# Tuning a nanobody against an RNA 2',3'-cyclic phosphodiesterase

The target is an RNA 2',3'-cyclic phosphodiesterase from a Gemmatimonadaceae bacterium, and the binder is a 121-residue nanobody.

Target sequence: MRLFLALDLDDDVRAAVDHAREPLRALEPSLAWVPSERLHLTLRFFGDVEPPVADALVVAVGDVARQHRPFGMVIEGLGAFPNFRRARVVWCGVEHDPRLELLHHDVELAGERCGMEVEGRPFRPHVTVGRVRAPIEEARGRALRRAARGVKLHQTQAVARITLYESTLAPDGARYRRVHAASLGGD

Starting nanobody: DVQLQESGGGSVQAGGSLTLSCTASGLVFFIQRMGWYRQAPGKERELIATINRLGTPKYKDSVQGRFIITRDNTGDNTKSTVTLQMNRLKPEDTAVYYCNTENWPDYEQTWGQGTRVTVSS

The two are predicted to dock like this:
Amino acid sequence: MRLFLALDLDDDVRAAVDHAREPLRALEPSLAWVPSERLHLTLRFFGDVEPPVADALVVAVGDVARQHRPFGMVIEGLGAFPNFRRARVVWCGVEHDPRLELLHHDVELAGERCGMEVEGRPFRPHVTVGRVRAPIEEARGRALRRAARGVKLHQTQAVARITLYESTLAPDGARYRRVHAASLGGD
Amino acid sequence: DVQLQESGGGSVQAGGSLTLSCTASGLVFFIQRMGWYRQAPGKERELIATINRLGTPKYKDSVQGRFIITRDNTGDNTKSTVTLQMNRLKPEDTAVYYCNTENWPDYEQTWGQGTRVTVSS
Repeated sequence: MRLFLALDLDDDVRAAVDHAREPLRALEPSLAWVPSERLHLTLRFFGDVEPPVADALVVAVGDVARQHRPFGMVIEGLGAFPNFRRARVVWCGVEHDPRLELLHHDVELAGERCGMEVEGRPFRPHVTVGRVRAPIEEARGRALRRAARGVKLHQTQAVARITLYESTLAPDGARYRRVHAASLGGD
Repeated sequence: DVQLQESGGGSVQAGGSLTLSCTASGLVFFIQRMGWYRQAPGKERELIATINRLGTPKYKDSVQGRFIITRDNTGDNTKSTVTLQMNRLKPEDTAVYYCNTENWPDYEQTWGQGTRVTVSS
């Protein structure tokens, strides 16, 4: 099973992200724009795991969720990885939030106890909204950056549940199946 | 996108060795993990070995101690090569071997064309 842990977006937040990316879609309609229903924030990608490890991860996700209180995170702005000049991924950002950092840290520790390796990249919370499949000319990349800088996106997303997904390949792209969802608790 | 070029494979007698190689080019900045899956006739494709950005290998139990995955750290930043040294091969290692990358940030996969390995006893 290919598993990842994510935060879902509420419908109003999803709609705000859709609205915010429209100027960029107008400039680059041929980019691989993420369908609205697949927008999410990845906390941790576990990769391909054996069934016993998947069962252990379900338990561990529940344990982590109980140790964290619900909070609101702020989705703000648009950016690109590695940058707009060489853009490969267009994303919505998240304001720095120590509560999100702690949640991610505990997810990492729980994964390690289940046999997951350390990722070796800093946590960079974001919502992927589009993928660049072919290089963009430098002038067009600058136009995308200007459009992104002009976007007003500032939305609070409730972080009240973490969801473990299975990702499978289908002829028309990846499909996500909810394996487990765990509500953040007070104690 | 990431492009994969596989090499190696073929037929060998039980107890023999083979080396598979996979070179990724294009957007190597995004590659989080490289490795191999294999698919035996009538079976599901299974992950057998990976190596992450830090050079940390991981193996399925059935190949642990027999297979060695390594990653080339001497190329320029436009290519990444991973090698699977397969030792003490057994007939049950007969499969098509697929090179694979997992690409940050969404861990989208890129697949090689597949390389046949046949181990005869």

Numbering runs sequentially along each chain rather than following an antibody scheme. The site on the target combines strand residues (R2, F45, D48, F81, R88, V89, T128, R131) with loop residues, including P82, R86, E117 to P122, R124, H126 and R133. It is rich in arginine, with aromatic and acidic patches.

All structures and binding effects here come from computation, not experiment. Each candidate is built from the best design so far and compared with it, and mutations always refer to the nanobody.

## Candidate 1: W104D

W104D is likely a wash. In CDR3, tryptophan lies against the target's F81, R121 and R124. Aspartate loses R124 but stays beside the other two and forms a salt bridge with R121. Charge pairing may offset the lost surface, and the starting design stays.

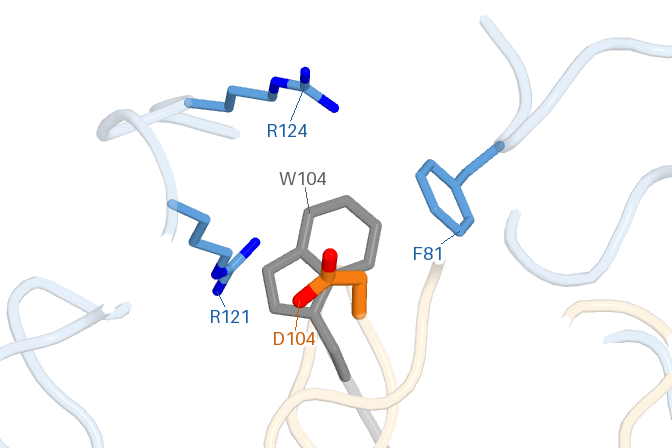
W104D beside target F81, R121 and R124, with the old side chain gray, the new one orange and target residues blue. Here and below, any dashes link polar atoms that lie close in one sampled model; the discussion ignores those that don't recur across predictions.

## Candidate 2: F29E

The predicted outcome of F29E for engagement of the target is an improvement. This CDR1 position trades contact with target P82 for a salt bridge to R86, keeping its backbone hydrogen bond to R121. An acid plausibly suits these basic surroundings. E29 is carried forward.

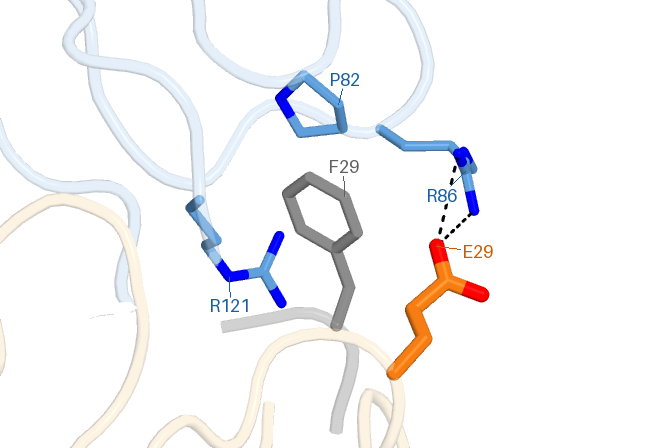
F29E with target P82, R86 and R121.

## Candidate 3: Y107D and E108M

The model suggests that Y107D with E108M leaves affinity lower than before. CDR3 position 107 still touches target R2 and F45 but loses its hydrogen bond to E119. Methionine at 108 reaches target V89, giving up R131 and the salt bridge to R133. Either loss could matter, and both mutations are dropped.

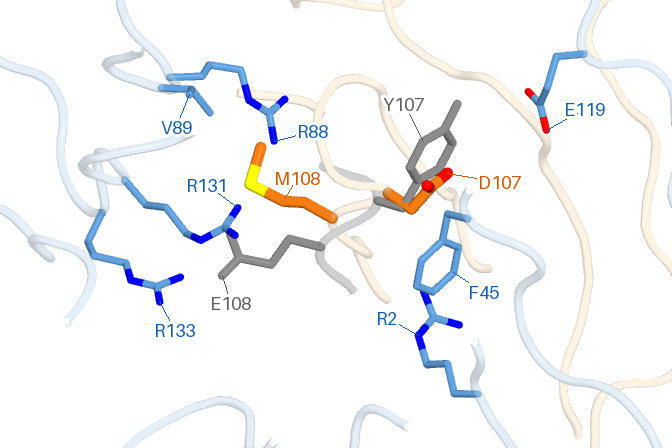
Y107D and E108M with target R2, F45, V89, E119, R131 and R133.

## Candidate 4: R53D and W104M

R53D with W104M is predicted to be detrimental to binding, relative to the best design so far. In CDR2, D53 replaces a like-charge encounter with target R121 by a salt bridge, while M104 keeps F81 and R121 but loses R124. Nanobody E29 also loses its hydrogen bond to R121. The attractive charge swap is not enough in this pair, which is discarded.

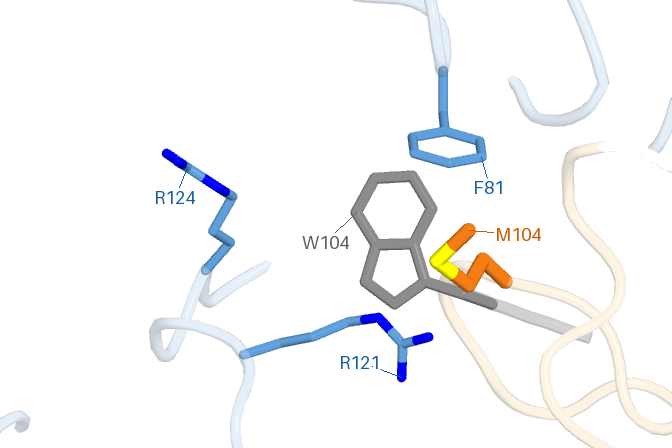
W104M with target F81, R121 and R124.

## Candidate 5: Y107T

Y107T is likely a major setback. Threonine preserves the backbone hydrogen bond to target R2 and the contact with F45 but, like aspartate, no longer reaches E119. Tyrosine's length and hydroxyl seem important for spanning this region, so Y107 stays.

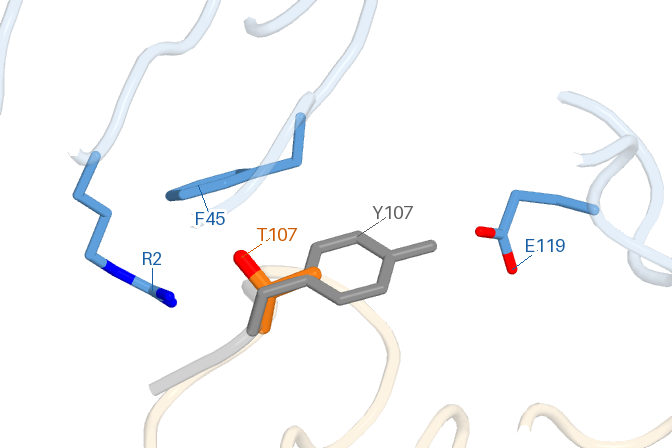
Y107T with target R2, F45 and E119.

## Candidate 6: N103L and W104Y

The computed effect of N103L with W104Y on engagement is a gain. Asparagine only grazes target R88, whereas leucine rests against it, probably using the nonpolar part of the arginine. Y104 loses R124, keeps F81 and R121, and adds a backbone hydrogen bond to R88. The credit cannot be divided, and both mutations are carried forward.

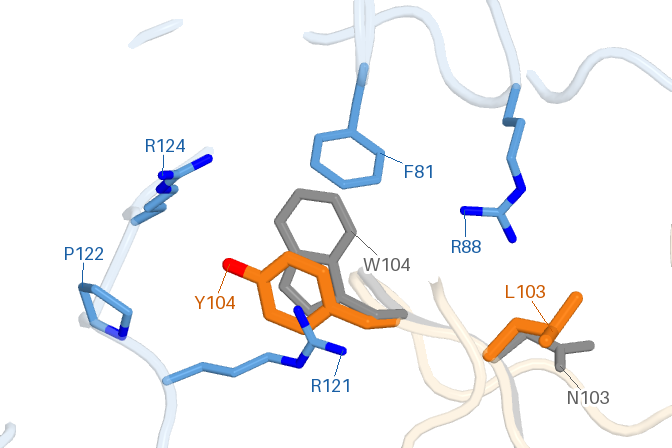
N103L and W104Y with target F81, R88, R121, P122 and R124.

## Candidate 7: L103T and D106R

The model suggests that L103T with D106R leaves affinity far lower. Beforehand, L103 leans on target R88, while D106 hydrogen-bonds to H126 and T128 and pairs with R131. The candidate cannot be placed reliably, so its new contacts are unknown. Repulsion between R106 and target R131 is one possible cause. Neither mutation is kept.

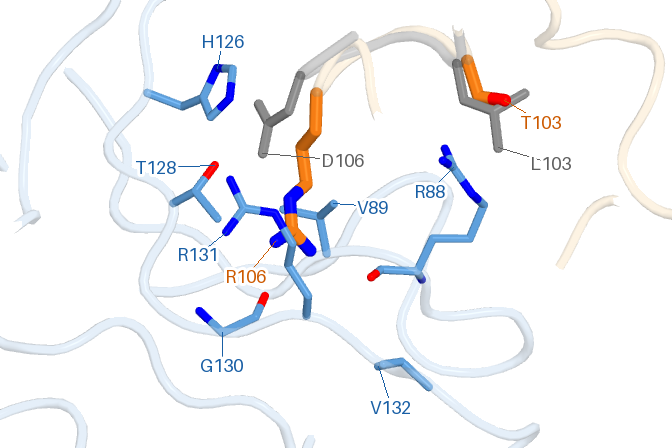
L103T and D106R laid onto the earlier design's pose, near target R88, H126, T128 and R131.

## Candidate 8: T56S

T56S is expected to be neutral for binding. In CDR2, threonine has no consistent contact here, and serine merely brushes target E117. The missing methyl group appears to matter little, and T56 remains.

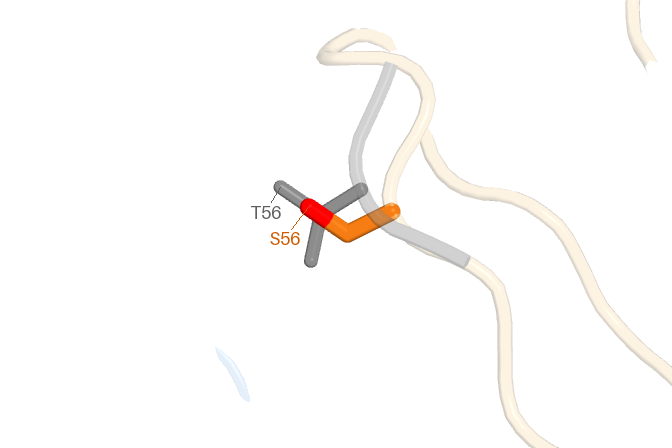
T56S, with no target residue near enough to be drawn.

## Candidate 9: Y104H

Y104H is likely a severe setback. Histidine still meets target F81 and R121, but the backbone hydrogen bond to R88 disappears, as do nanobody D106's bonds to H126 and T128. The change may unsettle neighboring parts of CDR3. Size alone is a poor explanation, since aspartate was tolerated in the starting design. Y104 stays.

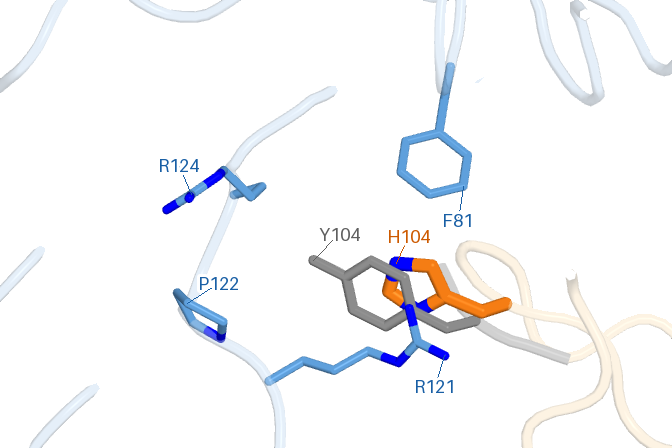
Y104H with target F81, R121, P122 and R124.

## Candidate 10: R33I

For engagement of the target, the predicted result of R33I is a loss. The CDR1 arginine forms a salt bridge with target E117, while isoleucine finds no lasting partner. This acidic spot apparently favors a long, positive side chain, and R33 is retained.

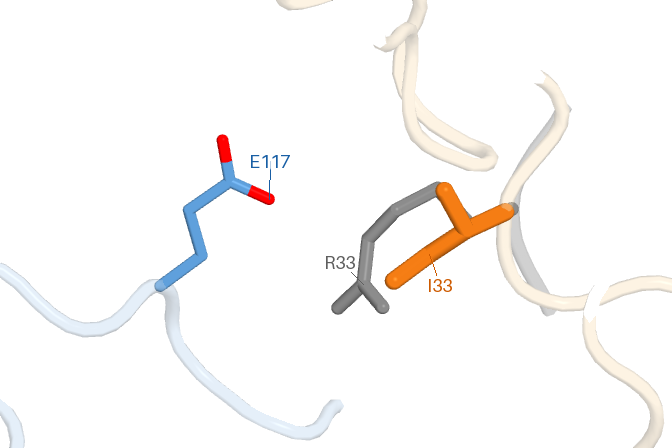
R33I with target E117.

## Candidate 11: F30Y and P57L

The model suggests that F30Y with P57L leaves affinity higher than before. In CDR1, tyrosine keeps phenylalanine's contacts with target F81 and P82 but loses R88. CDR2 position 57 has no stable target contact as either residue, though nearby L54 now meets target V118. Direct contacts do not explain the gain. Both mutations are carried forward.

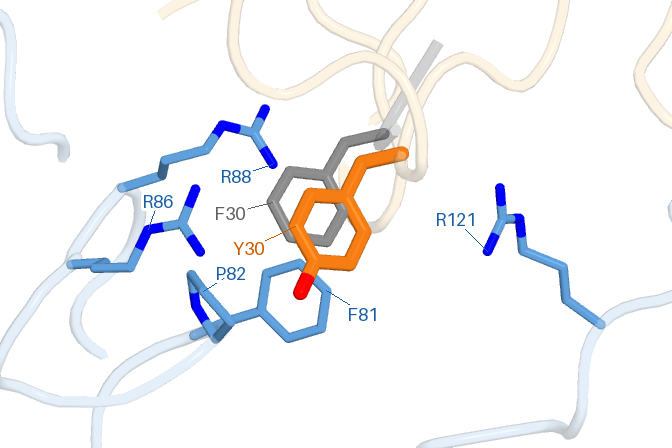
F30Y with target F81, P82, R86, R88 and R121.

## Candidate 12: E108G

E108G is predicted to be strongly detrimental to binding. Glutamate forms salt bridges with target R131 and R133, and glycine offers no replacement. Nanobody P105 also loses target V89, and D106 loses H126 and T128. Lost charge and added flexibility may together loosen CDR3, so E108 stays.

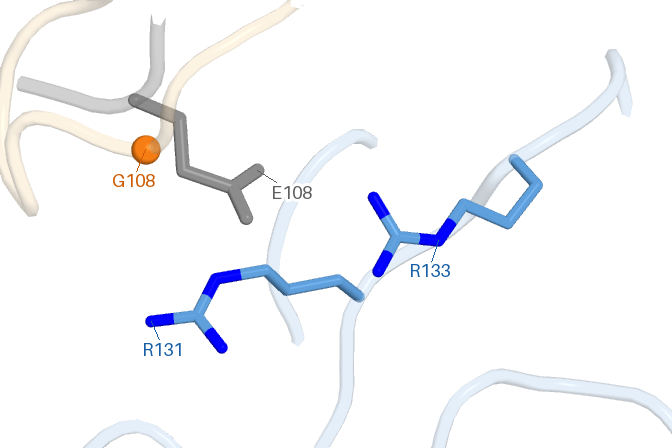
E108G with target R131 and R133.

## Candidate 13: P105F

P105F is likely a setback. Proline sits against target F81, V89 and H126. Phenylalanine keeps the first two and adds P82 and R88, but leaves H126, while nanobody Y30 loses F81. The larger ring may crowd its neighbor or forfeit proline's hold on the loop shape. P105 is retained.

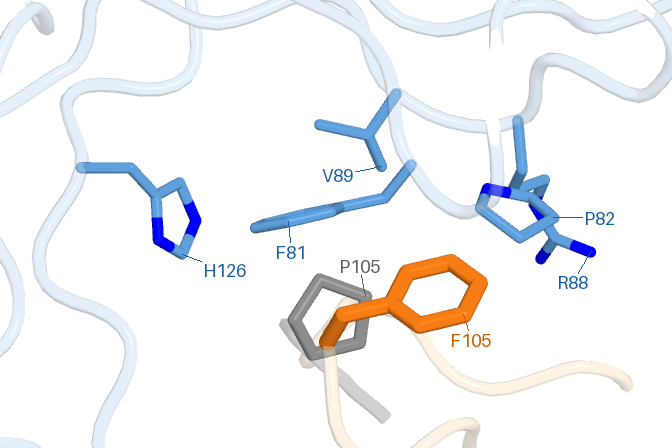
P105F with target F81, P82, R88, V89 and H126.

## Candidate 14: L54D and Y107T

The computed outcome of L54D with Y107T for engagement is a large loss. Aspartate gives up leucine's nonpolar contact with target V118, and T107 again misses E119. Y107T alone was already very costly, so the effect of L54D is unclear. Both are dropped.

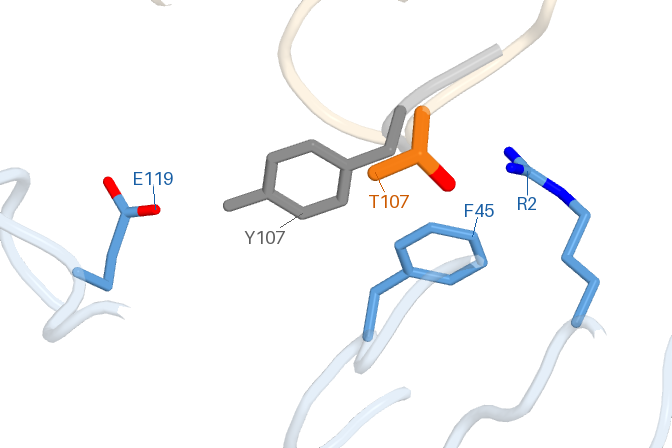
Y107T with target R2, F45 and E119.

## Candidate 15: Y30F

The model suggests that Y30F leaves affinity about where it was. Either ring lies against target F81 and P82, so the hydroxyl seems dispensable. Because L57 is still present, this reversal points to P57L as the source of the gain in candidate 11, perhaps through a change in CDR2's shape. Y30 stays.

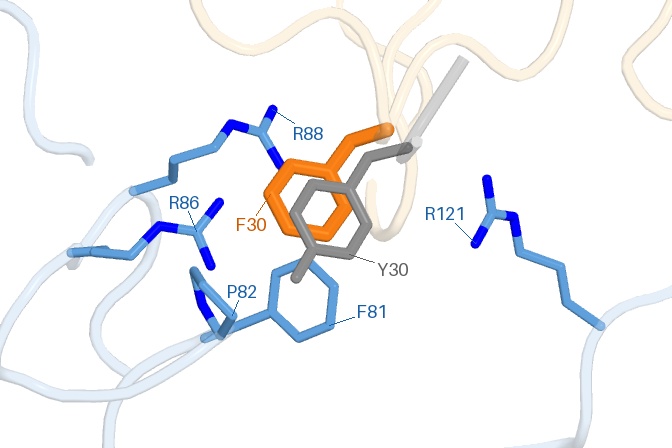
Y30F with target F81, P82, R86, R88 and R121.

## Candidate 16: L103S and Y104G

Relative to the best design so far, L103S with Y104G is expected to be highly detrimental to binding. Serine lets go of target R88. Glycine only skims F81 and R121, and the hydrogen bonds to R88 and P122 vanish. Shrinking both side chains probably strips too much contact surface from CDR3, and neither mutation is kept.

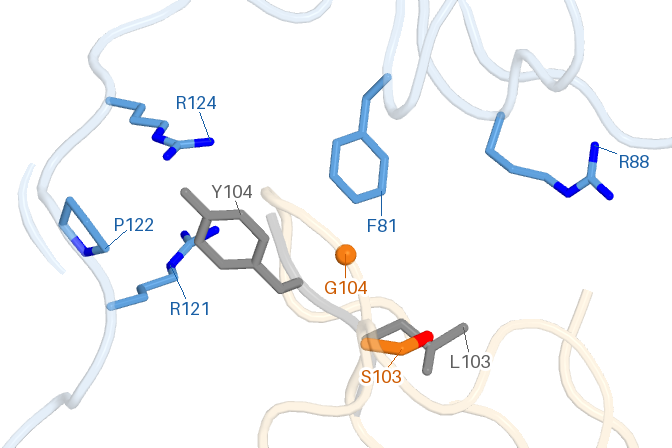
L103S and Y104G with target F81, R88, R121, P122 and R124.

## Candidate 17: E102W and Y104Q

E102W with Y104Q is likely a major setback. Tryptophan reaches target F45 and G47 and removes a negative charge near D48, but sacrifices the salt bridge to R2. Q104 keeps F81, R121 and the backbone bond to R88, yet loses the hydrogen bond to P122. Either mutation could be responsible, and both are discarded.

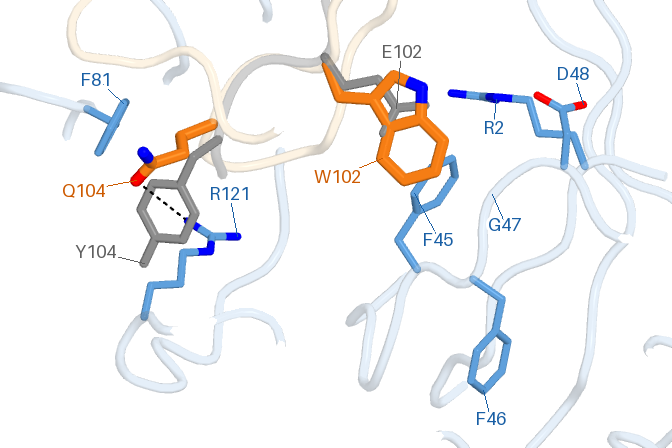
E102W and Y104Q with target R2, F45, G47, D48, F81 and R121.

## What this target wants from a binder

The best design overall is candidate 11, carrying F29E, F30Y, P57L, N103L and W104Y. It is predicted to bind far better than the starting nanobody, with a confidently modelled interface.

Final sequence: DVQLQESGGGSVQAGGSLTLSCTASGLVEYIQRMGWYRQAPGKERELIATINRLGTLKYKDSVQGRFIITRDNTGDNTKSTVTLQMNRLKPEDTAVYYCNTELYPDYEQTWGQGTRVTVSS

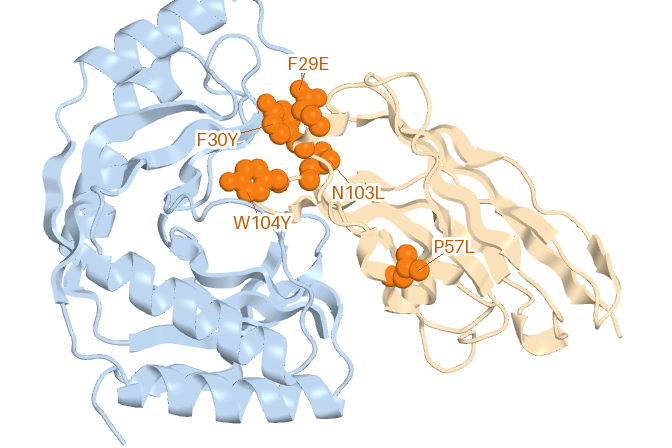
The final complex, with the target pale blue, the nanobody pale orange and side chains that differ from the start as orange spheres.

The predictions favor an interface carried mainly by CDR3. Its tyrosine at 104 lies against target F81 and R121, its proline at 105 meets F81, V89 and H126, and its tyrosine at 107 spans F45 and E119. Glutamate at 108 pairs with target R131 and R133. Acids at 102 and 106, facing target R2 and R131, and leucine at 103, against R88, also look useful, though these positions were changed only in pairs.

In CDR1, the predictions favor arginine at 33 for target E117, phenylalanine or tyrosine at 30, and glutamate at 29, although its salt bridge to target R86 is absent from the final model. In CDR2, leucine at 57 appears to help indirectly, and position 56 accepts serine or threonine.

They argue against shortening Y107, removing the charge at 33 or 108, and placing histidine at 104 or a bulky ring at 105. A new salt bridge or extra contact does not by itself improve predicted binding, so check what each mutation costs its neighbors.